Designing a minibinder against a bacterial DUF771 domain-containing protein

The target was a bacterial DUF771 domain-containing protein.

Target sequence: MAELTVKIPIPDFTKALYDQAQQSIIGQSWTITDLRKWLGGKSVTWIKSNILYNPKYSHEIAAMEAKGQIHVSTGKGNAWRFKATTMAEFIEQHYEEFDWKGK

Starting binder sequence: NPPGEYSDGYRRWRRERLRELRANIAENEEDQREIEELKRKVNAKIREIRASGDGSPEARRAIAVLRSQMEELQAWYAETEEEIAALEREIAQ

Co-folded model of the target and the binder:
Amino acid sequence: MAELTVKIPIPDFTKALYDQAQQSIIGQSWTITDLRKWLGGKSVTWIKSNILYNPKYSHEIAAMEAKGQIHVSTGKGNAWRFKATTMAEFIEQHYEEFDWKGK
Amino acid sequence: NPPGEYSDGYRRWRRERLRELRANIAENEEDQREIEELKRKVNAKIREIRASGDGSPEARRAIAVLRSQMEELQAWYAETEEEIAALEREIAQ
């Protein structure tokens, strides 16, 4: 009589591990150097080309700026600031679309 | 300065320093090529939106965002020009 097709959801341990990793960066404000480290050492040029100034994502980046999740000062020597959880989610969502062959 | 007044270590350091400066110029020139490619992509996206005939507030906002990106790309290019000029001055010393 044992039916193995029971539809009770098995706990999604992959999602639970992902959520735990997100919690490790909650509240963090990333500089461009922190974002580089998160991306495995990609250059600032790579980040600008693939993410910040890529017109494919221009609407998303503008929305993040409007919500205060991305900041850039307008003067010389100013730094980028990112809400870490927002940027990590963006990168996870678009990972396969980036040009990883680039520097 | 007369030949022989500088140590071999100094001459090696100077040669390596010049190599570094020229490499940094080349990196900035590579950035300039990337910036020009991004400018082409931004302009192409603006033309695509205009050609669609979409005059909605959303379309106008999308174009405004793309124009702002163009300004940022122009500022980035200006930064590469300043860096190259500074590196060239250091080479000339």

All structures and binding outcomes described here were predicted by computation, and none was measured.

Trial 1 changed the binder's Lys45 to Arg and Leu66 to Gln. Lys45, on helix 1, grazed the target's loop residue Pro55, and Leu66, on helix 2, rested against it. The variant scored below the starting design, which remained the current lead, and could not be placed reliably on the target. A polar amide may have suited the proline ring less well than leucine did.

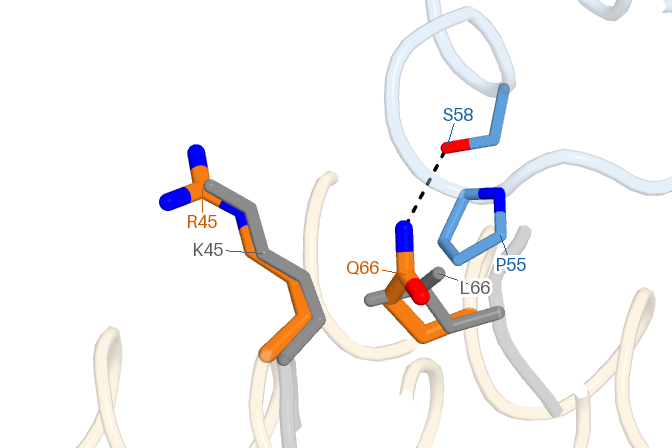
Leu66 to Gln and Lys45 to Arg near target Pro55 and Ser58, with old side chains gray, new ones orange and target residues blue. Dashes in these pictures mark polar contacts in a single prediction; the text counts only contacts that most of the models share.

Trial 2 changed Gly4 to Pro and Trp76 to Tyr. Gly4 lay in a loop with no lasting target contact, whereas Trp76, on helix 2, lay against target Thr45, Lys48 and Tyr53. Predicted binding was reduced, and the binder's position became uncertain. Tyrosine's single ring perhaps covered this patch less fully than tryptophan's fused rings, though the proline could also have contributed.

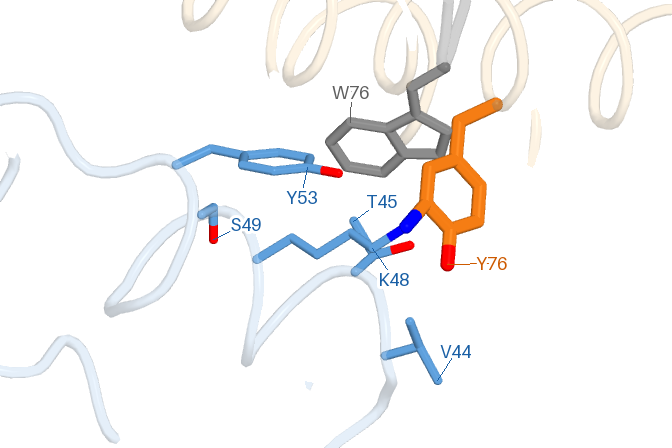
Trp76 to Tyr beside target Thr45, Lys48 and Tyr53.

In trial 3, the replacements were Leu38 to Trp and Gln69 to Ile. Leu38, on helix 1, touched target Ser49 and Tyr53. Gln69, on helix 2, met target Tyr53 and Ser58 and hydrogen-bonded to the backbone of Leu52. This pair scored below the current lead and gave no dependable complex. Crowding by the tryptophan and loss of the amide were both plausible causes.

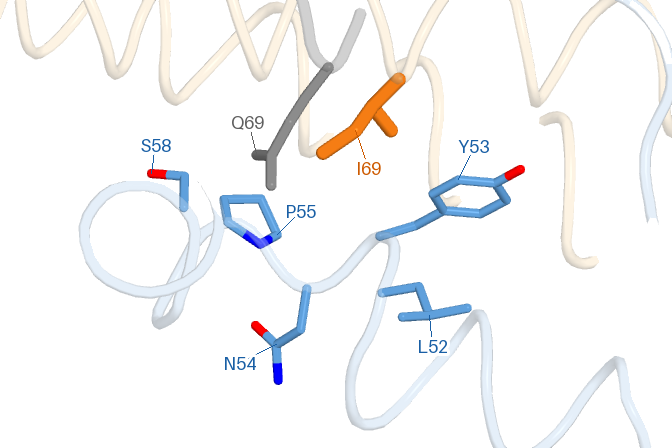
Gln69 to Ile near target Leu52, Tyr53 and Ser58.

Trial 4 changed Lys41 to Met and Gln69 to Asn. Lys41 reached from helix 1 to target Pro55, while Gln69 engaged target Leu52, Tyr53 and Ser58. Predicted binding was greatly improved, and the variant became the current lead. Met41 stayed against Pro55, and Asn69 kept only Tyr53, giving up the backbone hydrogen bond. Elsewhere, binder Lys45 settled onto target Pro55, binder Ile49 met target His59, and binder Val65 traded target Ser58 for Ile61. The shorter amide may have let the helices seat better, and nonpolar methionine may have suited the proline, but their shares could not be separated.

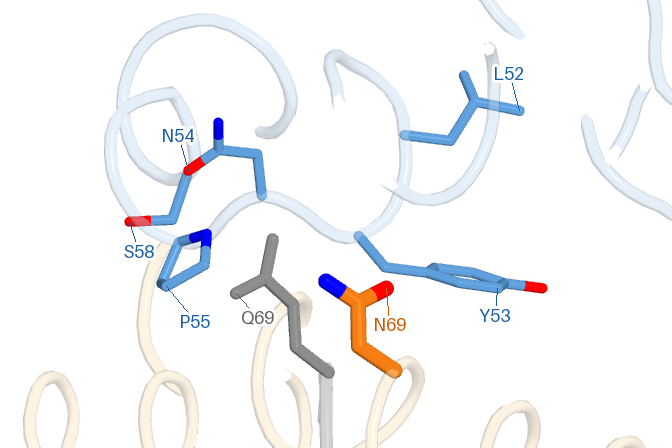
Gln69 to Asn beside target Leu52, Tyr53 and Ser58.

Trial 5 combined Leu66 to Pro with Asn69 to Ser. In the current lead, Leu66 touched target Pro55 and Ser58, and Asn69 touched target Tyr53. The design scored far below the lead, with no trustworthy placement. Proline lacks the backbone NH needed for helical hydrogen bonding and probably distorted helix 2, while serine may have been too short to reach Tyr53.

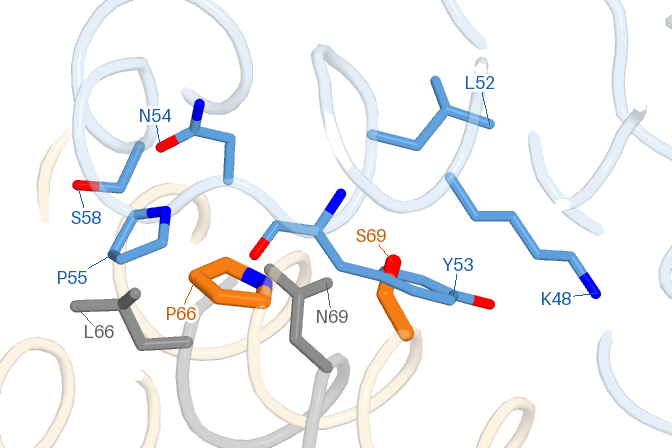
Leu66 to Pro and Asn69 to Ser, overlaid on the earlier pose near target Tyr53, Pro55 and Ser58.

Trial 6 changed Leu38 to Glu and Arg61 to Tyr. Leu38 rested on target Ser49 and Tyr53, while Arg61, on helix 2, only brushed target Ala62 and Ala66. Predicted binding was sharply reduced, and no clear binding arrangement emerged. A likely difficulty was putting a carboxylate, which is costly to remove from water, where leucine had covered an aromatic ring.

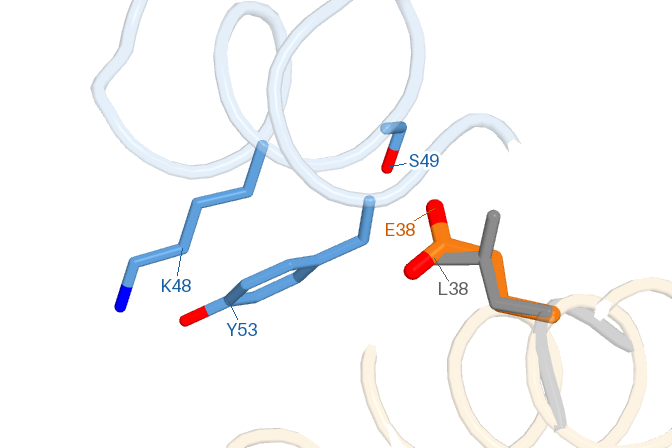
Leu38 to Glu, overlaid on the earlier pose beside target Lys48, Ser49 and Tyr53.

Trial 7 made two replacements on helix 1, Glu34 to Lys and Leu38 to Ala. Glu34 hydrogen-bonded to target Ser49, and Leu38 touched both that serine and Tyr53. The result scored far below the current lead, and its docking was unresolved. Alanine probably left a gap against Tyr53, although the charge reversal at position 34 could not be ruled out as a cause.

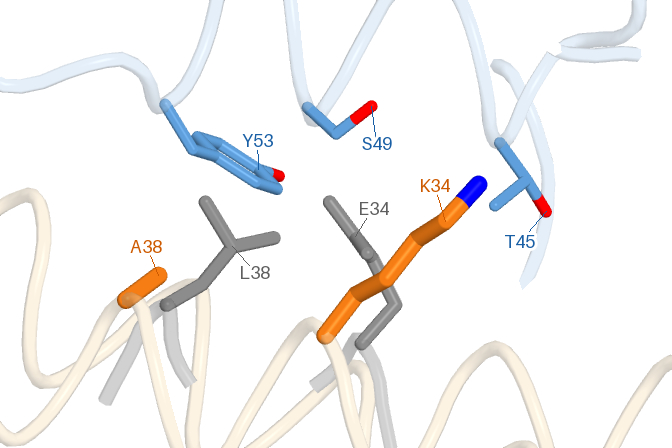
Glu34 to Lys and Leu38 to Ala facing target Thr45, Ser49 and Tyr53.

Trial 8 changed Glu58 to Gln and Val65 to Tyr, both on the binder's helix 2. Glu58 skimmed target His59, and Val65 sat against target Ile61 and Ala62. Predicted binding was improved, so both replacements entered the current lead. Gln58 remained at the margin, but Tyr65 spread across target Ser58, Ile61, Ala62 and Val72 and hydrogen-bonded to the backbone of Leu52. A broad ring with a polar tip seemed the likelier source of the gain, though it was not tested alone.

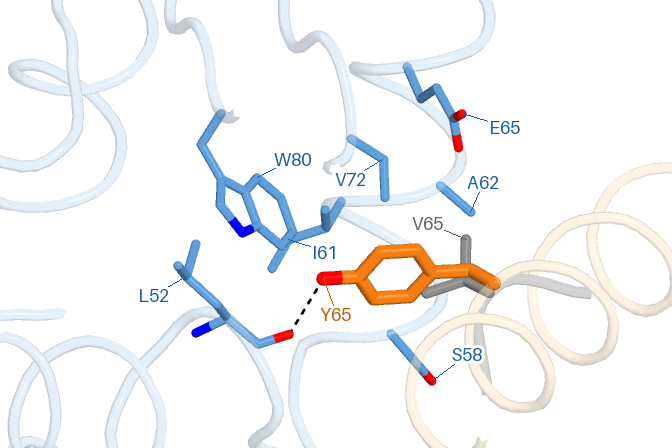
Val65 to Tyr among target Leu52, Ser58, Ile61, Ala62 and Val72.

Trial 9 paired Asn69 to Gln with Glu72 to Gln, at helix 2 positions that both touched target Tyr53. The variant scored far below the current lead and lacked a credible bound structure. Restoring the longer amide at position 69 may have spoiled the seating, consistent with trial 4, but position 72 had changed too.

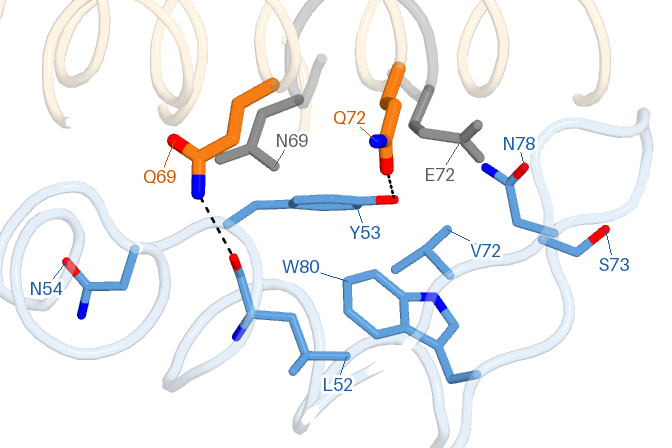
Asn69 to Gln and Glu72 to Gln near target Leu52, Tyr53 and Trp80.

Trial 10 changed Asp31 to Leu and Glu72 to Leu. Asp31, on helix 1, hydrogen-bonded to target Thr45, and Glu72 leaned on target Tyr53. Predicted binding was greatly reduced. Leu72 kept Tyr53 and added target Asn78 and Trp80, but Leu31 scarcely reached Thr45. Binder Glu34 lost its hold on target Ser49, and binder Tyr65 exchanged target Ser58 for Glu65. Loosening along helix 1 may have outweighed the added nonpolar contact.

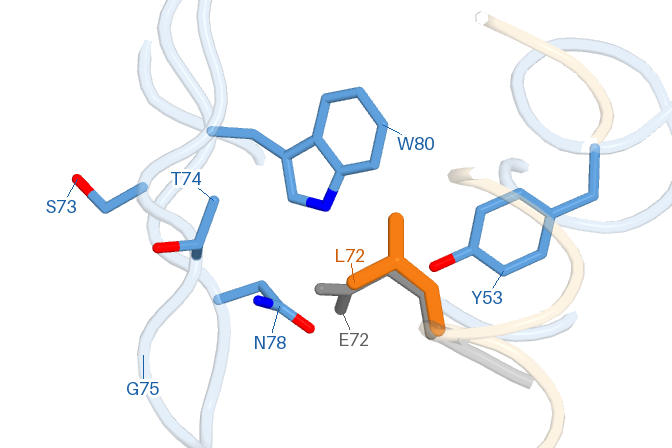
Glu72 to Leu beside target Tyr53, Asn78 and Trp80.

Trial 11 changed Glu29 to Leu and Glu72 to Arg. Glu29, on helix 1, had no persistent partner on the target, while Glu72 touched target Tyr53. This variant scored above the current lead and took its place. Leu29 also stayed out of steady contact. Arg72 kept Tyr53 and formed a salt bridge with target Glu65, and binder Asp31 nestled against target Thr45. Arginine plausibly helped because its long chain could lie along the ring while presenting a positive charge to the glutamate, although an indirect effect of Leu29 remained possible.

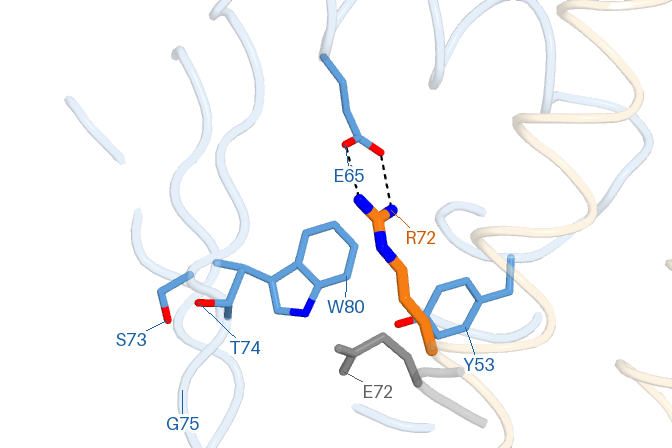
Glu72 to Arg near target Tyr53, Glu65 and Trp80.

In trial 12, the replacements were Leu66 to Arg and Trp76 to Gln. Leu66 by then made only glancing contact with target Pro55 and Ser58, whereas Trp76 still covered target Thr45, Lys48 and Tyr53. Predicted binding was strongly reduced, leaving the complex poorly defined. As in trial 2, losing the large aromatic surface was a likely cause, and the long, charged arginine may have added to it.

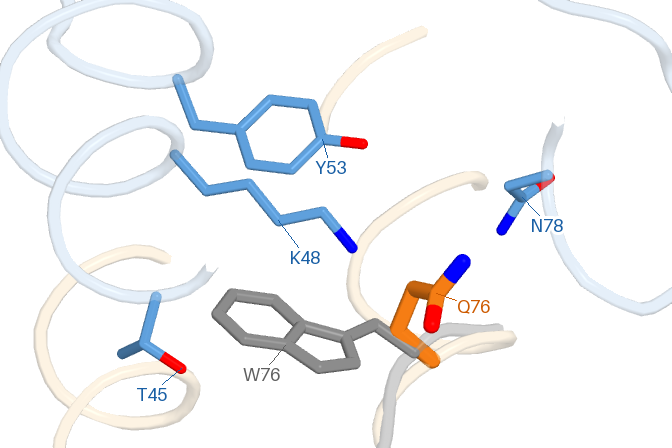
Trp76 to Gln, overlaid on the earlier pose near target Thr45, Lys48 and Tyr53.

Trial 13 changed Glu34 to Arg and Glu79 to Asp. Glu34 touched target Thr45 and hydrogen-bonded to Ser49, while Glu79, on helix 2, grazed target Gly77. Predicted binding was essentially unchanged, and the current lead was kept. Arg34 still touched Ser49 but made no hydrogen bond, and Asp79 had no stable contact. Binder Asp31 let go of target Thr45, while binder Arg61 came to rest on target Ala66. The helix 1 hydrogen bonds therefore seemed dispensable or compensated here. Tolerance of a positive charge at position 34 also pointed to Leu38 to Ala as the greater problem in trial 7.

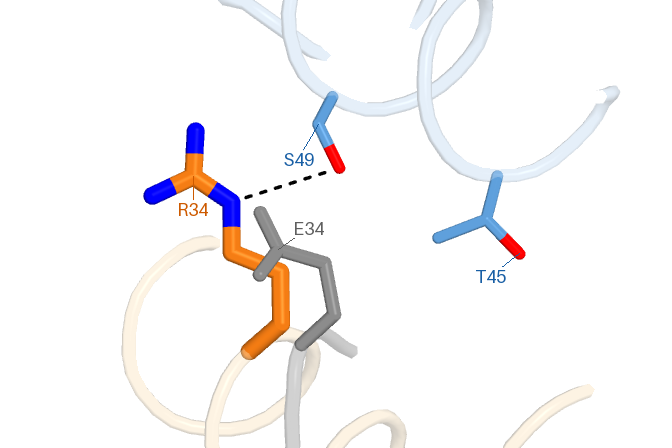
Glu34 to Arg opposite target Thr45 and Ser49.

Trial 14 combined Asp31 to Val with Leu66 to Phe. Asp31 touched and hydrogen-bonded to target Thr45, and Leu66 brushed target Pro55 and Ser58. The pair scored far below the current lead, with no settled orientation. Since trial 13 had shed the Thr45 bond without evident cost, valine's poor fit to helices or phenylalanine's bulk seemed a better explanation than that bond alone.

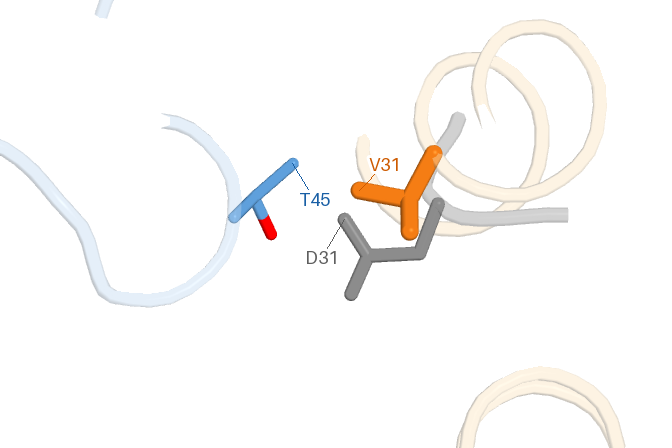
Asp31 to Val next to target Thr45.

Trial 15 changed Leu38 to Tyr and Tyr65 to Met. Leu38 contacted target Ser49 and Tyr53. In the current lead, binder Tyr65 lay on target Ser58, Ala62 and Glu65, its hydrogen bond now going to that glutamate. Predicted binding was greatly reduced, and new contacts could not be assigned reliably. Methionine offered neither ring nor hydroxyl, and an aromatic residue at position 38 may again have been too bulky.

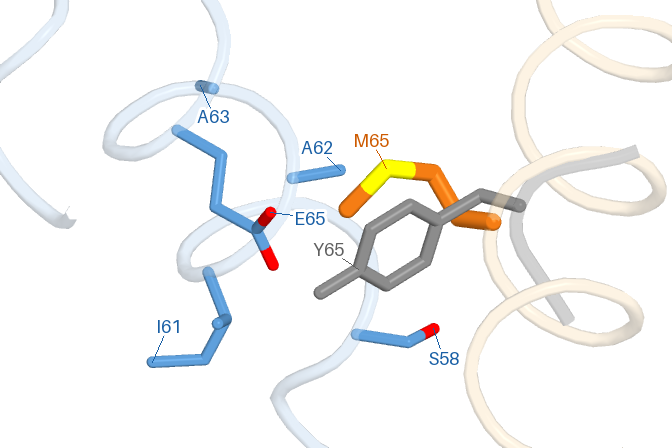
Tyr65 to Met, overlaid on the earlier pose beside target Ser58, Ala62 and Glu65.

Trial 16 changed Asn69 to Lys and Arg72 to Met. Both old residues touched target Tyr53, and Arg72 also paired with target Glu65. The variant scored far below the current lead. Both new residues kept Tyr53, and Lys69 took over the salt bridge, but the binder shifted and its Glu34 parted from target Ser49. The value of the charge pair apparently depended on which position supplied it and how the helices then sat.

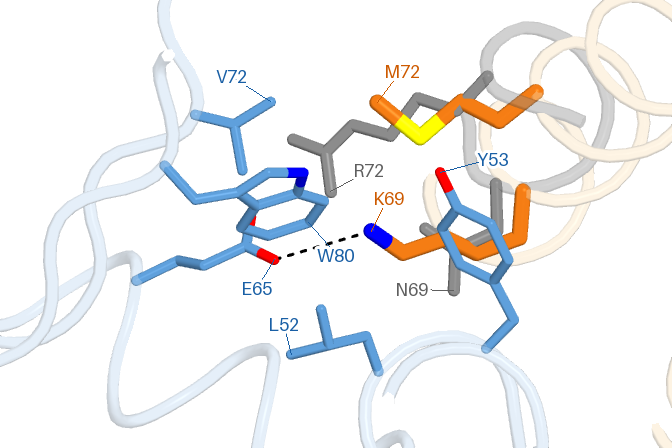
Asn69 to Lys and Arg72 to Met near target Tyr53 and Glu65.

Trial 17 paired Glu34 to Leu with Asn69 to Trp. Glu34 contacted target Thr45 and hydrogen-bonded to Ser49, while Asn69 sat against target Tyr53. Predicted binding was sharply reduced, and no convincing complex formed in the model. Because position 34 had accepted arginine, the stronger suspicion fell on tryptophan crowding a space suited to asparagine.

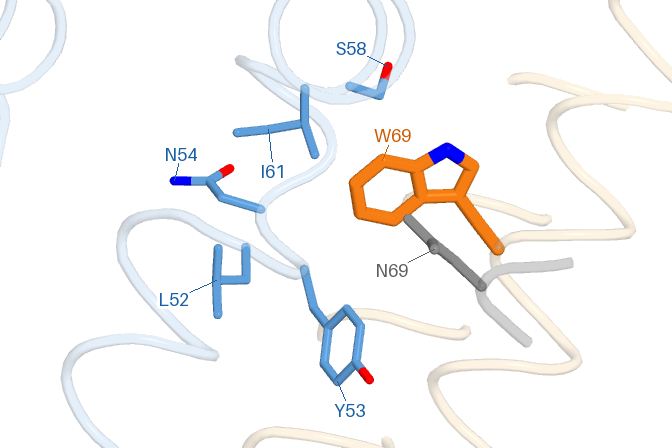
Asn69 to Trp among target Leu52, Tyr53, Ser58 and Ile61.

Trial 18 changed Tyr65 to His and Trp76 to Ala. Tyr65 spanned target Ser58, Ala62 and Glu65, hydrogen-bonding to the glutamate, and Trp76 covered target Thr45, Lys48 and Tyr53. This design scored far below the current lead, and its placement was doubtful. Shrinking both aromatic side chains probably removed support from two parts of the interface at once.

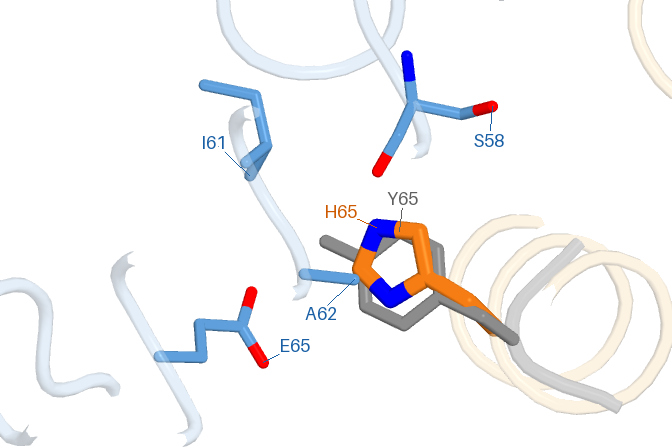
Tyr65 to His facing target Ser58, Ile61, Ala62 and Glu65.

The best design overall came from trial 11. It carried Glu29 to Leu, Lys41 to Met, Glu58 to Gln, Val65 to Tyr, Gln69 to Asn and Glu72 to Arg. It scored far above the starting design, and its interface was predicted with confidence.

Final binder sequence: NPPGEYSDGYRRWRRERLRELRANIAENLEDQREIEELKRMVNAKIREIRASGDGSPQARRAIAYLRSNMERLQAWYAETEEEIAALEREIAQ

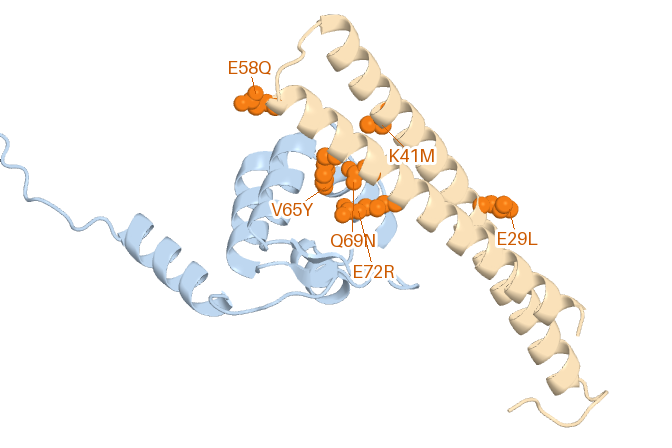
The whole final complex, with the target pale blue, the binder pale orange and side chains that differ from the start as orange spheres.

The predictions favored a binder that surrounded target Tyr53 from both helices, using Leu38, Asn69, Arg72, Leu73 and Trp76. The preferred side chains were a medium aliphatic one at 38, a short amide at 69, a long positive one at 72 that also reached target Glu65, and a large aromatic one at 76. Beside this core, they favored tyrosine at binder position 65 along the target helix bearing Ser58, Ala62 and Glu65, with binder Met41 and Lys45 against target Pro55. Binder Asp31 and Glu34 supplied polar contacts to target Thr45 and Ser49, though their hydrogen bonds appeared less essential.

The predictions disfavored designs with charged, tiny or aromatic residues at binder position 38, anything tried in place of Asn69, or smaller residues in place of Tyr65 and Trp76. Designs that replaced Leu66, put nonpolar residues at 31 or 34, or moved the positive charge from 72 to 69 also scored lower. Because every trial made two replacements together, each preference remained an inference from paired changes.